The target was a PadR family transcriptional regulator, PadR, from Pseudonocardiaceae.

Target sequence: MTDGAVRHRGGDFCHPRGLLDACLLLLMRERPAHGYELRSRLARLGLTEQAPGSIYRALRRLHADGLARASWQHSACTGPDRRVYAITPEGEEALELTRAAAVDLVHTLDTFLAEYHRVSSAVPEQGRSMGAGALTGAREPS

Starting minibinder sequence: SGSSGEDNELEEEAIEFLSEILFILKIIMILLSMMSDNDPEVRELERKVERVTRKLKREKQSLKAAQ

Here is the predicted structure of the unmutated complex.
């Protein structure tokens, strides 16, 4: 184990790439599947903005990192690769770490927004009227 | 809050940042919905994600209206 990872919690786990990896691991855990099936299932979950290459790259990364394992059909190797992806025990652990980081992020955002709202409500401003062309609605109070 | 070109760039960057966070929250909501159907802790987190999402959407709209 490396502490040199500095816990990349705030960055890597909650980055869209890391969260996409977690979704793929969850889908594989439910049912091992081909890459095209995983992409189709993500699309039904509302992640259609992901470019196809991004999903395939994530699957290769998961496999290379040992978080997913891949199998091929020998008799069907005449066409495009037909890799079936399934989660590994290491993938299960990574999925739990990602879930925990996601929970922390949600709590942090909730706390920040509650504090921001409290401070904004407590600061009586000079006619903080956006209707008068004022631009203060999204100002960050200090 | 001067309204120079720098303010416009800062507001655009803030809108992009909020858009990125909203996308992250959408993925988190999907993760939570796939993990447990009846876990009260997961449902509590889902409610929190929805609340945070609504607050951030309001902030993003406020920034867009100021442009």
């Amino acid at each position: 184990m490396t502490d040199g990872a500095v816990r990349h919690r705030g960055g890597d786990f909650c980055h869209p790439r890391g969260l996409l990896d977690a979704c793929l691991l969850l889908l594989m855990r439910e049912r091992p599947a081909h890459g095209y099936e995983l992409r189709s299932r993500l699309a039904r979950l509302g992640l259609t903005e992901q470019a196809p290459g991004s999903i395939y790259r994530a699957l290769r990364r998961l496999h290379a990192d040992g978080l997913a394992r891949a199998s091929w059909q020998h008799s069907a190797c005449t066409g495009p690769d037909r890799r079936v992806y399934a989660i590994t025990p290491e993938g299960e652990e990574a999925l739990e770490l990602t879930r925990a980081a996601a929970v922390d992020l949600v709590h942090t955002l909730d706390t920040f927004l509650a504090e921001y709202h409290r401070v904004s409500s407590a600061v009586p401003e000079q006619g903080r009227s956006m209707g008068a062309g004022a631009l203060t609605g999204a100002r960050e109070p200090s | 809050s001067g309204s120079s070109g720098e303010d416009n760039e800062l507001e655009e960057e803030a809108i992009e940042f909020l858009s990125e966070i909203l996308f992250i929250l959408k993925i988190i909501m999907i993760l939570l919905s796939m993990m447990s159907d009846n876990d009260p802790e997961v449902r509590e987190l889902e409610r929190k994600v929805e609340r945070v999402t609504r607050k951030l959407k309001r902030e993003k709209q406020s920034l867009k209206a100021a442009q």

All structures and binding effects described here came from computation, with none measured by experiment.

## Candidate 1: S1G

S1G ranked about level with the starting design, which remained the parent sequence. The swap removed a small polar side chain from the loop at the binder's N-terminus. Neither serine nor glycine held a steady contact with the target there.

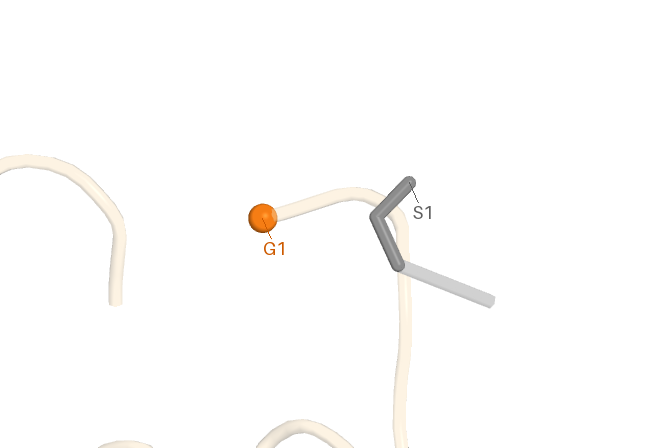
S1G, with the old binder laid onto the new pose and no target residue near enough to draw; close-ups show the old side chain in gray, the new one in orange and target residues in blue. These views use one predicted model apiece and draw its polar contacts as dashes; a bond that most other predictions lack is treated as absent in the text.

## Candidate 2: L31Q

L31Q ranked lower than the parent sequence and was dropped. In the binder's first helix, L31 had rested against the target's A22, C23 and L26, a nonpolar patch. The glutamine could not be placed with confidence, so its contacts were unknown. A plausible cost was that its polar amide would have to shed water for a surface offering few hydrogen bonds in return.

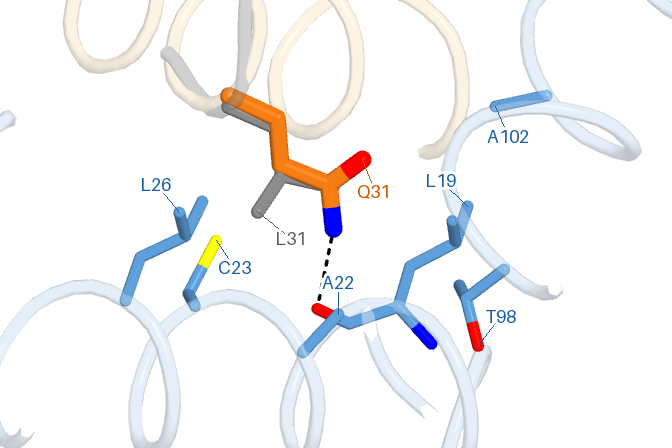
L31Q, shown with target residues L19, A22, C23, L26, T98 and A102.

## Candidate 3: R51F

With R51F, predicted binding was weaker, and the parent sequence stayed. R51, in the binder's second helix, had formed a salt bridge with the target's D110, whereas phenylalanine found no lasting partner. Elsewhere, binder I28 gained target L105 and binder K55 exchanged target L113 for H117, while binder M35 and V52 lost target L26 and L109, respectively. Losing the charge pair was the simplest explanation, though the shifted packing may have contributed.

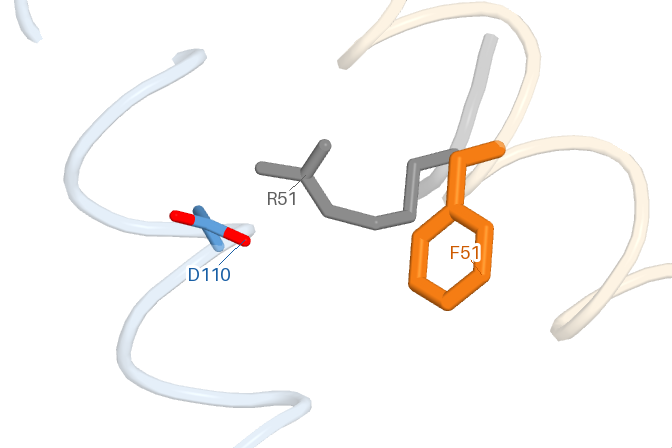
R51F, shown with target residue D110.

## Candidate 4: S62V

S62V left the ranking essentially unchanged and was not kept. This position, late in the binder's second helix, had no consistent target contact as serine or valine, so the added nonpolar surface apparently went unused. Binder V52 lost its contact with target L109 without an evident penalty.

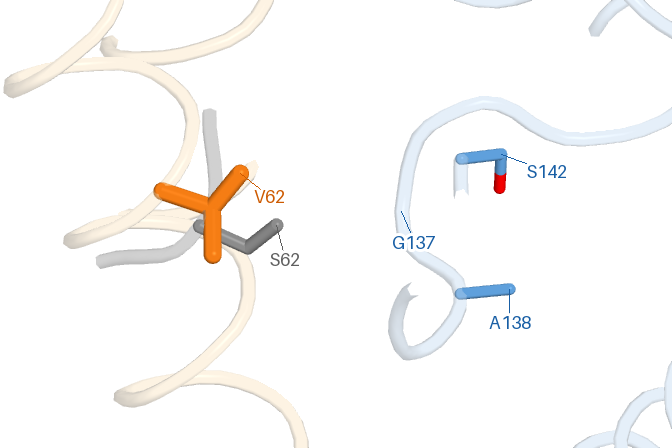
S62V, shown with target residues G137, A138 and S142.

## Candidate 5: L31F

L31F ranked higher and became the parent sequence. Phenylalanine retained the leucine's contacts with target A22, C23 and L26 and also reached L95, T98 and R99, spanning the space between two target helices. Binder M34 picked up target L45, while binder I28 lost target V106 and binder L45 lost target H107.

The larger ring probably filled a hydrophobic pocket that leucine had only partly occupied. That reading also fitted the lower rank of glutamine, which supplied less nonpolar surface than either.

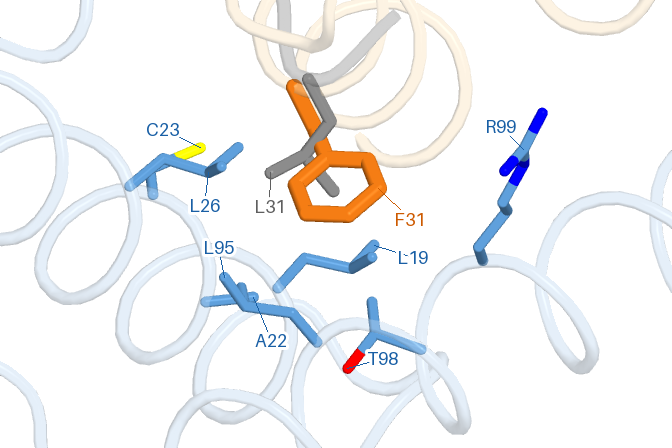
L31F, shown with target residues L19, A22, C23, L26, L95, T98 and R99.

## Candidate 6: L45A

Predicted binding grew stronger with L45A, which was carried forward alongside L31F. The leucine, in the binder's second helix, had lain against target V103 and V106; alanine only grazed them. Meanwhile, binder I28 regained target V106, binder V42 met target R99, and binder L25 lost target L109.

The direct contacts did not explain the gain. Leucine may have fitted awkwardly here, with its removal letting neighboring side chains settle against the target.

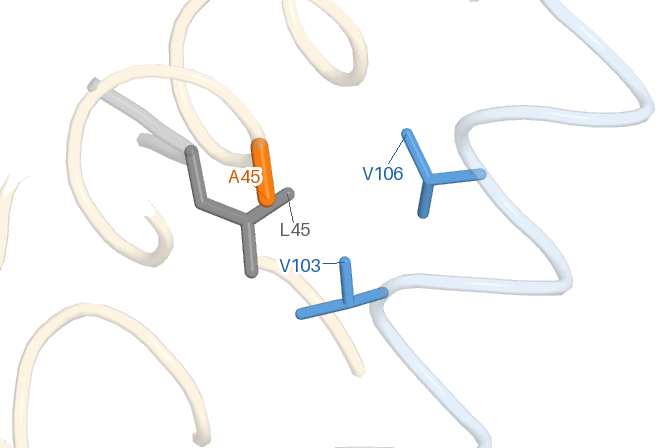
L45A, shown with target residues V103 and V106.

## Candidate 7: A45E

A45E ranked about the same as the parent sequence, so alanine stayed. Where alanine had made only light contact, glutamate leaned on target V103 and formed a salt bridge with target R99. Binder K55 also paired with target D110. In exchange, binder V42 lost target R99, binder V52 lost target L113, and binder K48 lost a hydrogen bond to target H107.

These gains and losses may have cancelled. Since the longer glutamate did as well as alanine, any problem with leucine seemed more a matter of its branched shape than of length alone.

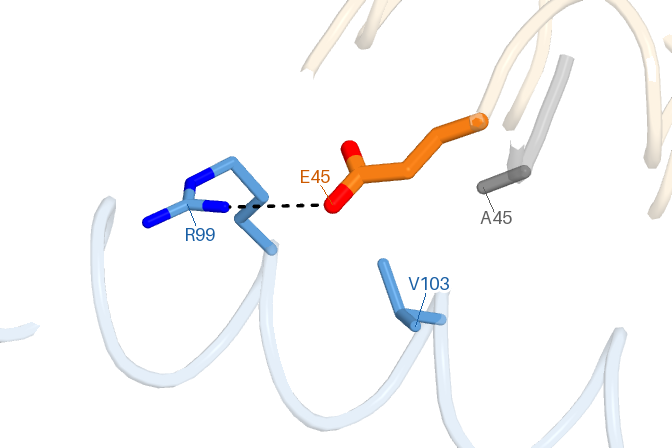
A45E, shown with target residues R99 and V103.

## Candidate 8: E59I

The E59I candidate ranked higher, giving a parent sequence of L31F/L45A/E59I. Glutamate, toward the end of the binder's second helix, had just brushed target Y116, and isoleucine made no persistent target contact. No new interaction accounted for the result. Removing a negative charge or altering the binder's own helix might have helped, but both remained guesses.

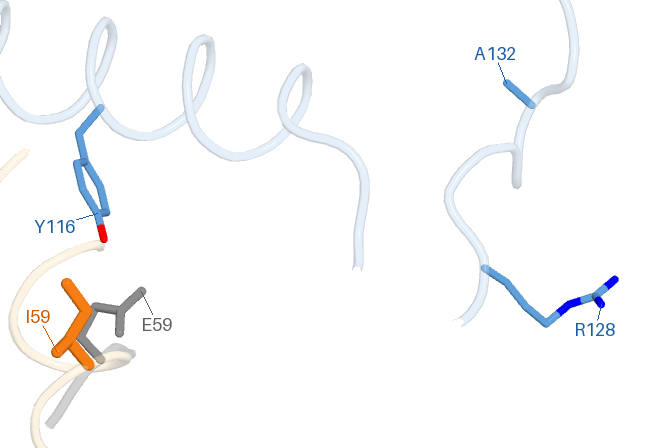
E59I, shown with target residues Y116, R128 and A132.

## Candidate 9: M34R

M34R made no clear difference to predicted binding and was set aside. Methionine, in the binder's first helix, had touched target C23, L26 and L45. Arginine kept only L26 from that patch and formed a salt bridge with target E30, but it also came close to the positive charge of target R41. The new attraction was probably offset by that repulsion and the reduced nonpolar packing.

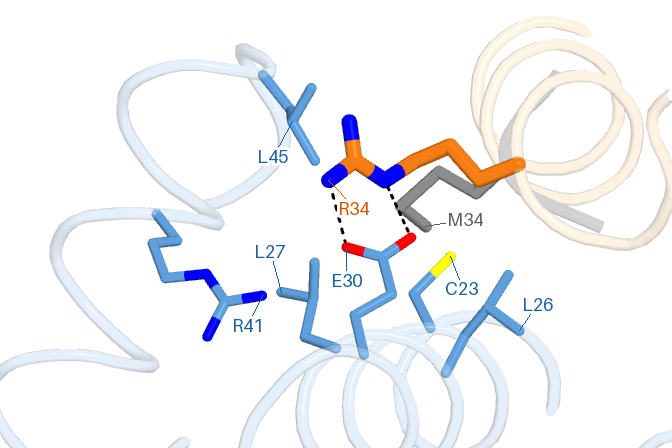
M34R, shown with target residues C23, L26, L27, E30, R41 and L45.

## Candidate 10: S19D

The ranking held steady with S19D, and the parent sequence was retained. Although it lay in the binder's first helix, this position did not engage the target as either serine or aspartate. The added charge presumably stayed in water.

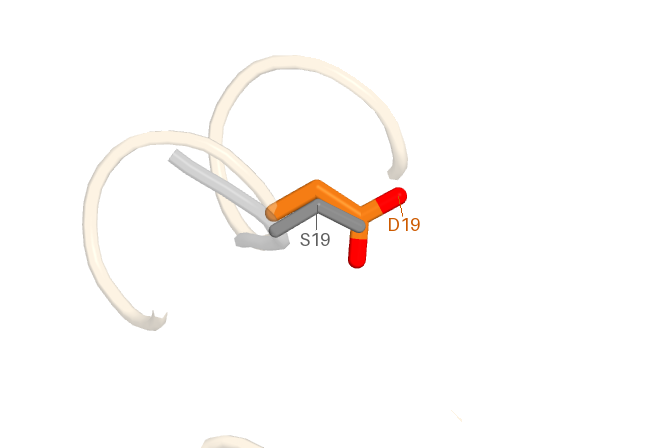
S19D, with no target residue near enough to draw.

## Candidate 11: M35E

M35E ranked far lower than the parent sequence and was discarded. Like the methionine it replaced in the binder's first helix, glutamate lay against target L26 and R99, and it added a salt bridge with target R29. However, binder F31 and M34 both lost target C23, and binder V42 lost target R99, while binder F23 gained target L47.

The likely trouble was a carboxylate pressed against a hydrophobic surface beside the pocket holding binder F31. The salt bridge apparently could not repay the cost of stripping water from that charge and disturbing the nearby packing.

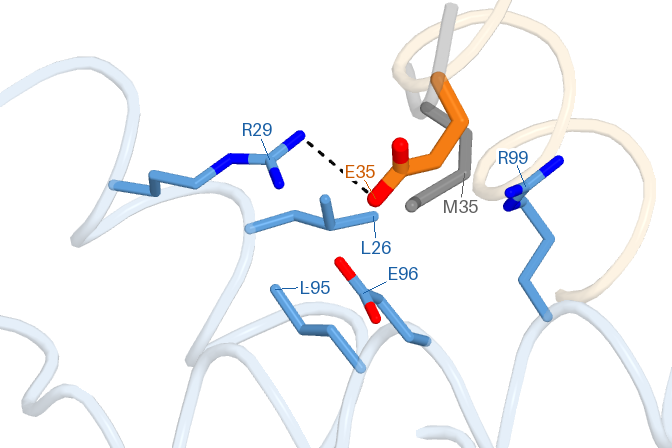
M35E, shown with target residues L26, R29, L95, E96 and R99.

## Candidate 12: E41I

Predicted binding was comparable after E41I, which was not adopted. Glutamate, early in the binder's second helix, had formed a salt bridge with target R99 and touched target V103. Isoleucine preserved just the V103 contact. Either the bridge contributed little, as is common for charge pairs exposed to water, or a more hydrophobic contact with the valine made up for it.

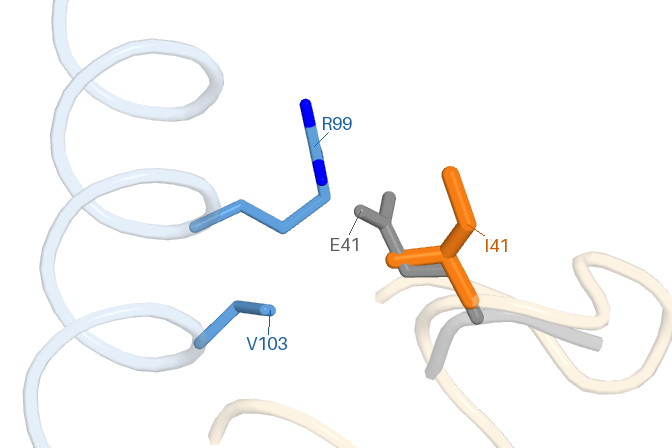
E41I, shown with target residues R99 and V103.

## Candidate 13: K55I

K55I ranked on a par with the parent sequence, and lysine was kept. Both side chains rested on target L113 from the binder's second helix. Lysine's hydrocarbon stem could evidently provide much the same contact as isoleucine, suggesting that its charge mattered little in this parent.

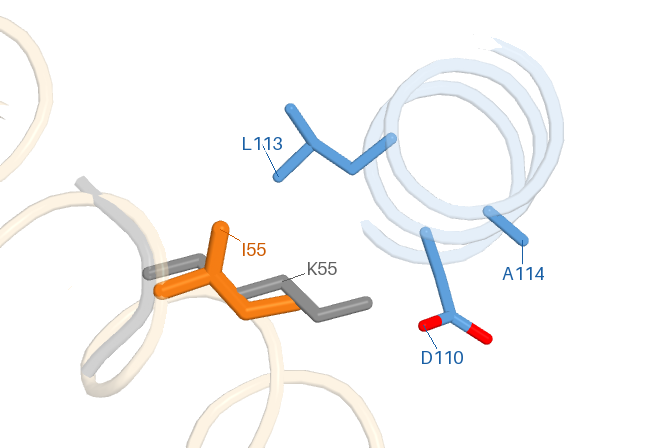
K55I, shown with target residues D110, L113 and A114.

## Candidate 14: F23A

F23A produced no appreciable change in rank and was not carried forward. The ring, in the binder's first helix, had covered target P16, and alanine no longer reached the target reliably. Aromatic rings often sit favorably on proline, but this contact seemed dispensable, perhaps because binder I24 and I27 also touched P16 in the parent sequence.

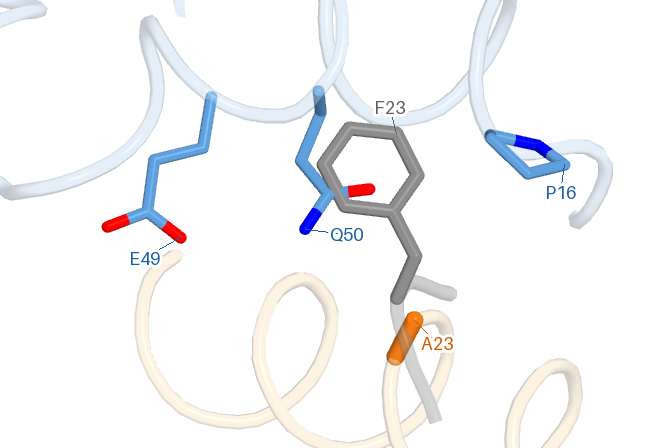
F23A, shown with target residues P16, E49 and Q50.

## Candidate 15: K55E

Reversing the charge with K55E left predicted binding much as it was, so the parent sequence stood. Lysine's packing on target L113 gave way to glancing contacts with target L113 and H117. With positive, nonpolar and negative side chains all ranking alike, binder position 55 appeared to be a tolerant edge of the interface.

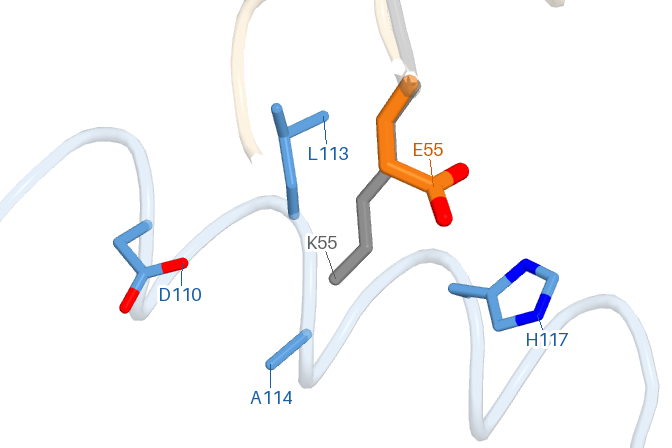
K55E, shown with target residues D110, L113, A114 and H117.

## Candidate 16: K26T

K26T ranked neither clearly higher nor lower, and the swap was left out. From the binder's first helix, lysine had donated a hydrogen bond to the backbone of G46 in a target loop. The shorter threonine made no stable target contact. That bond was probably worth little, since water could satisfy the same backbone group.

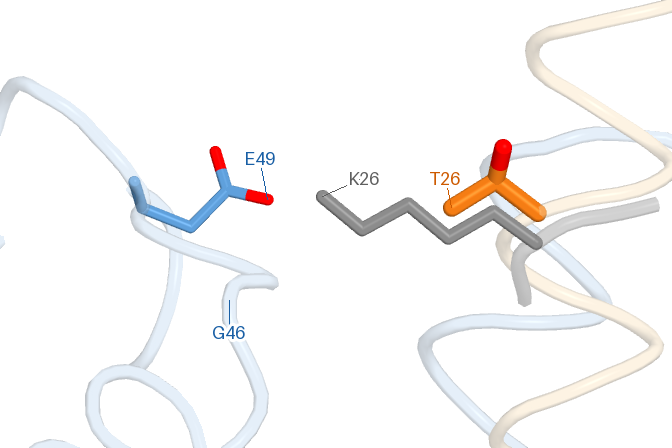
K26T, shown with target residues G46 and E49.

## The final design and what the predictions favored

The best design was L31F/L45A/E59I. It ranked far higher than the starting design, and its interface was predicted with confidence.

Final sequence: SGSSGEDNELEEEAIEFLSEILFILKIIMIFLSMMSDNDPEVREAERKVERVTRKLKRIKQSLKAAQ

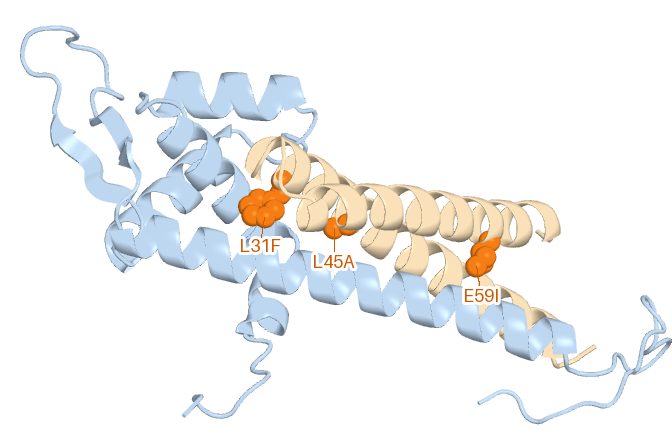
The whole final complex, with the target in pale blue, the binder in pale orange and the side chains that differ from the start as orange spheres.

The predictions favored a hydrophobic core on the binder's first helix. A large aromatic at position 31 reached from target A22, C23 and L26 across to L95, T98 and R99, with nonpolar M35 beside it. Binder I27, I28 and I30 extended this surface over target residues including L19, V106 and L47, although they were never swapped.

On the second helix, the predictions favored alanine or glutamate over leucine at position 45, facing target V103, and a positive R51 paired with target D110. Binder V49, V52 and L56, also untested, supplied nonpolar contacts along target V106, L109 and L113. Isoleucine was preferred to glutamate at 59 for reasons the contacts did not reveal. Binder positions 1, 19, 23, 26, 34, 41, 55 and 62 tolerated the swaps tried.

The changes to avoid, by these predictions, were a polar glutamine at 31, an aromatic in place of R51 and, above all, a negative charge at 35. New salt bridges at binder positions 34, 35 and 45 never raised the rank, whereas fuller nonpolar packing at 31 did.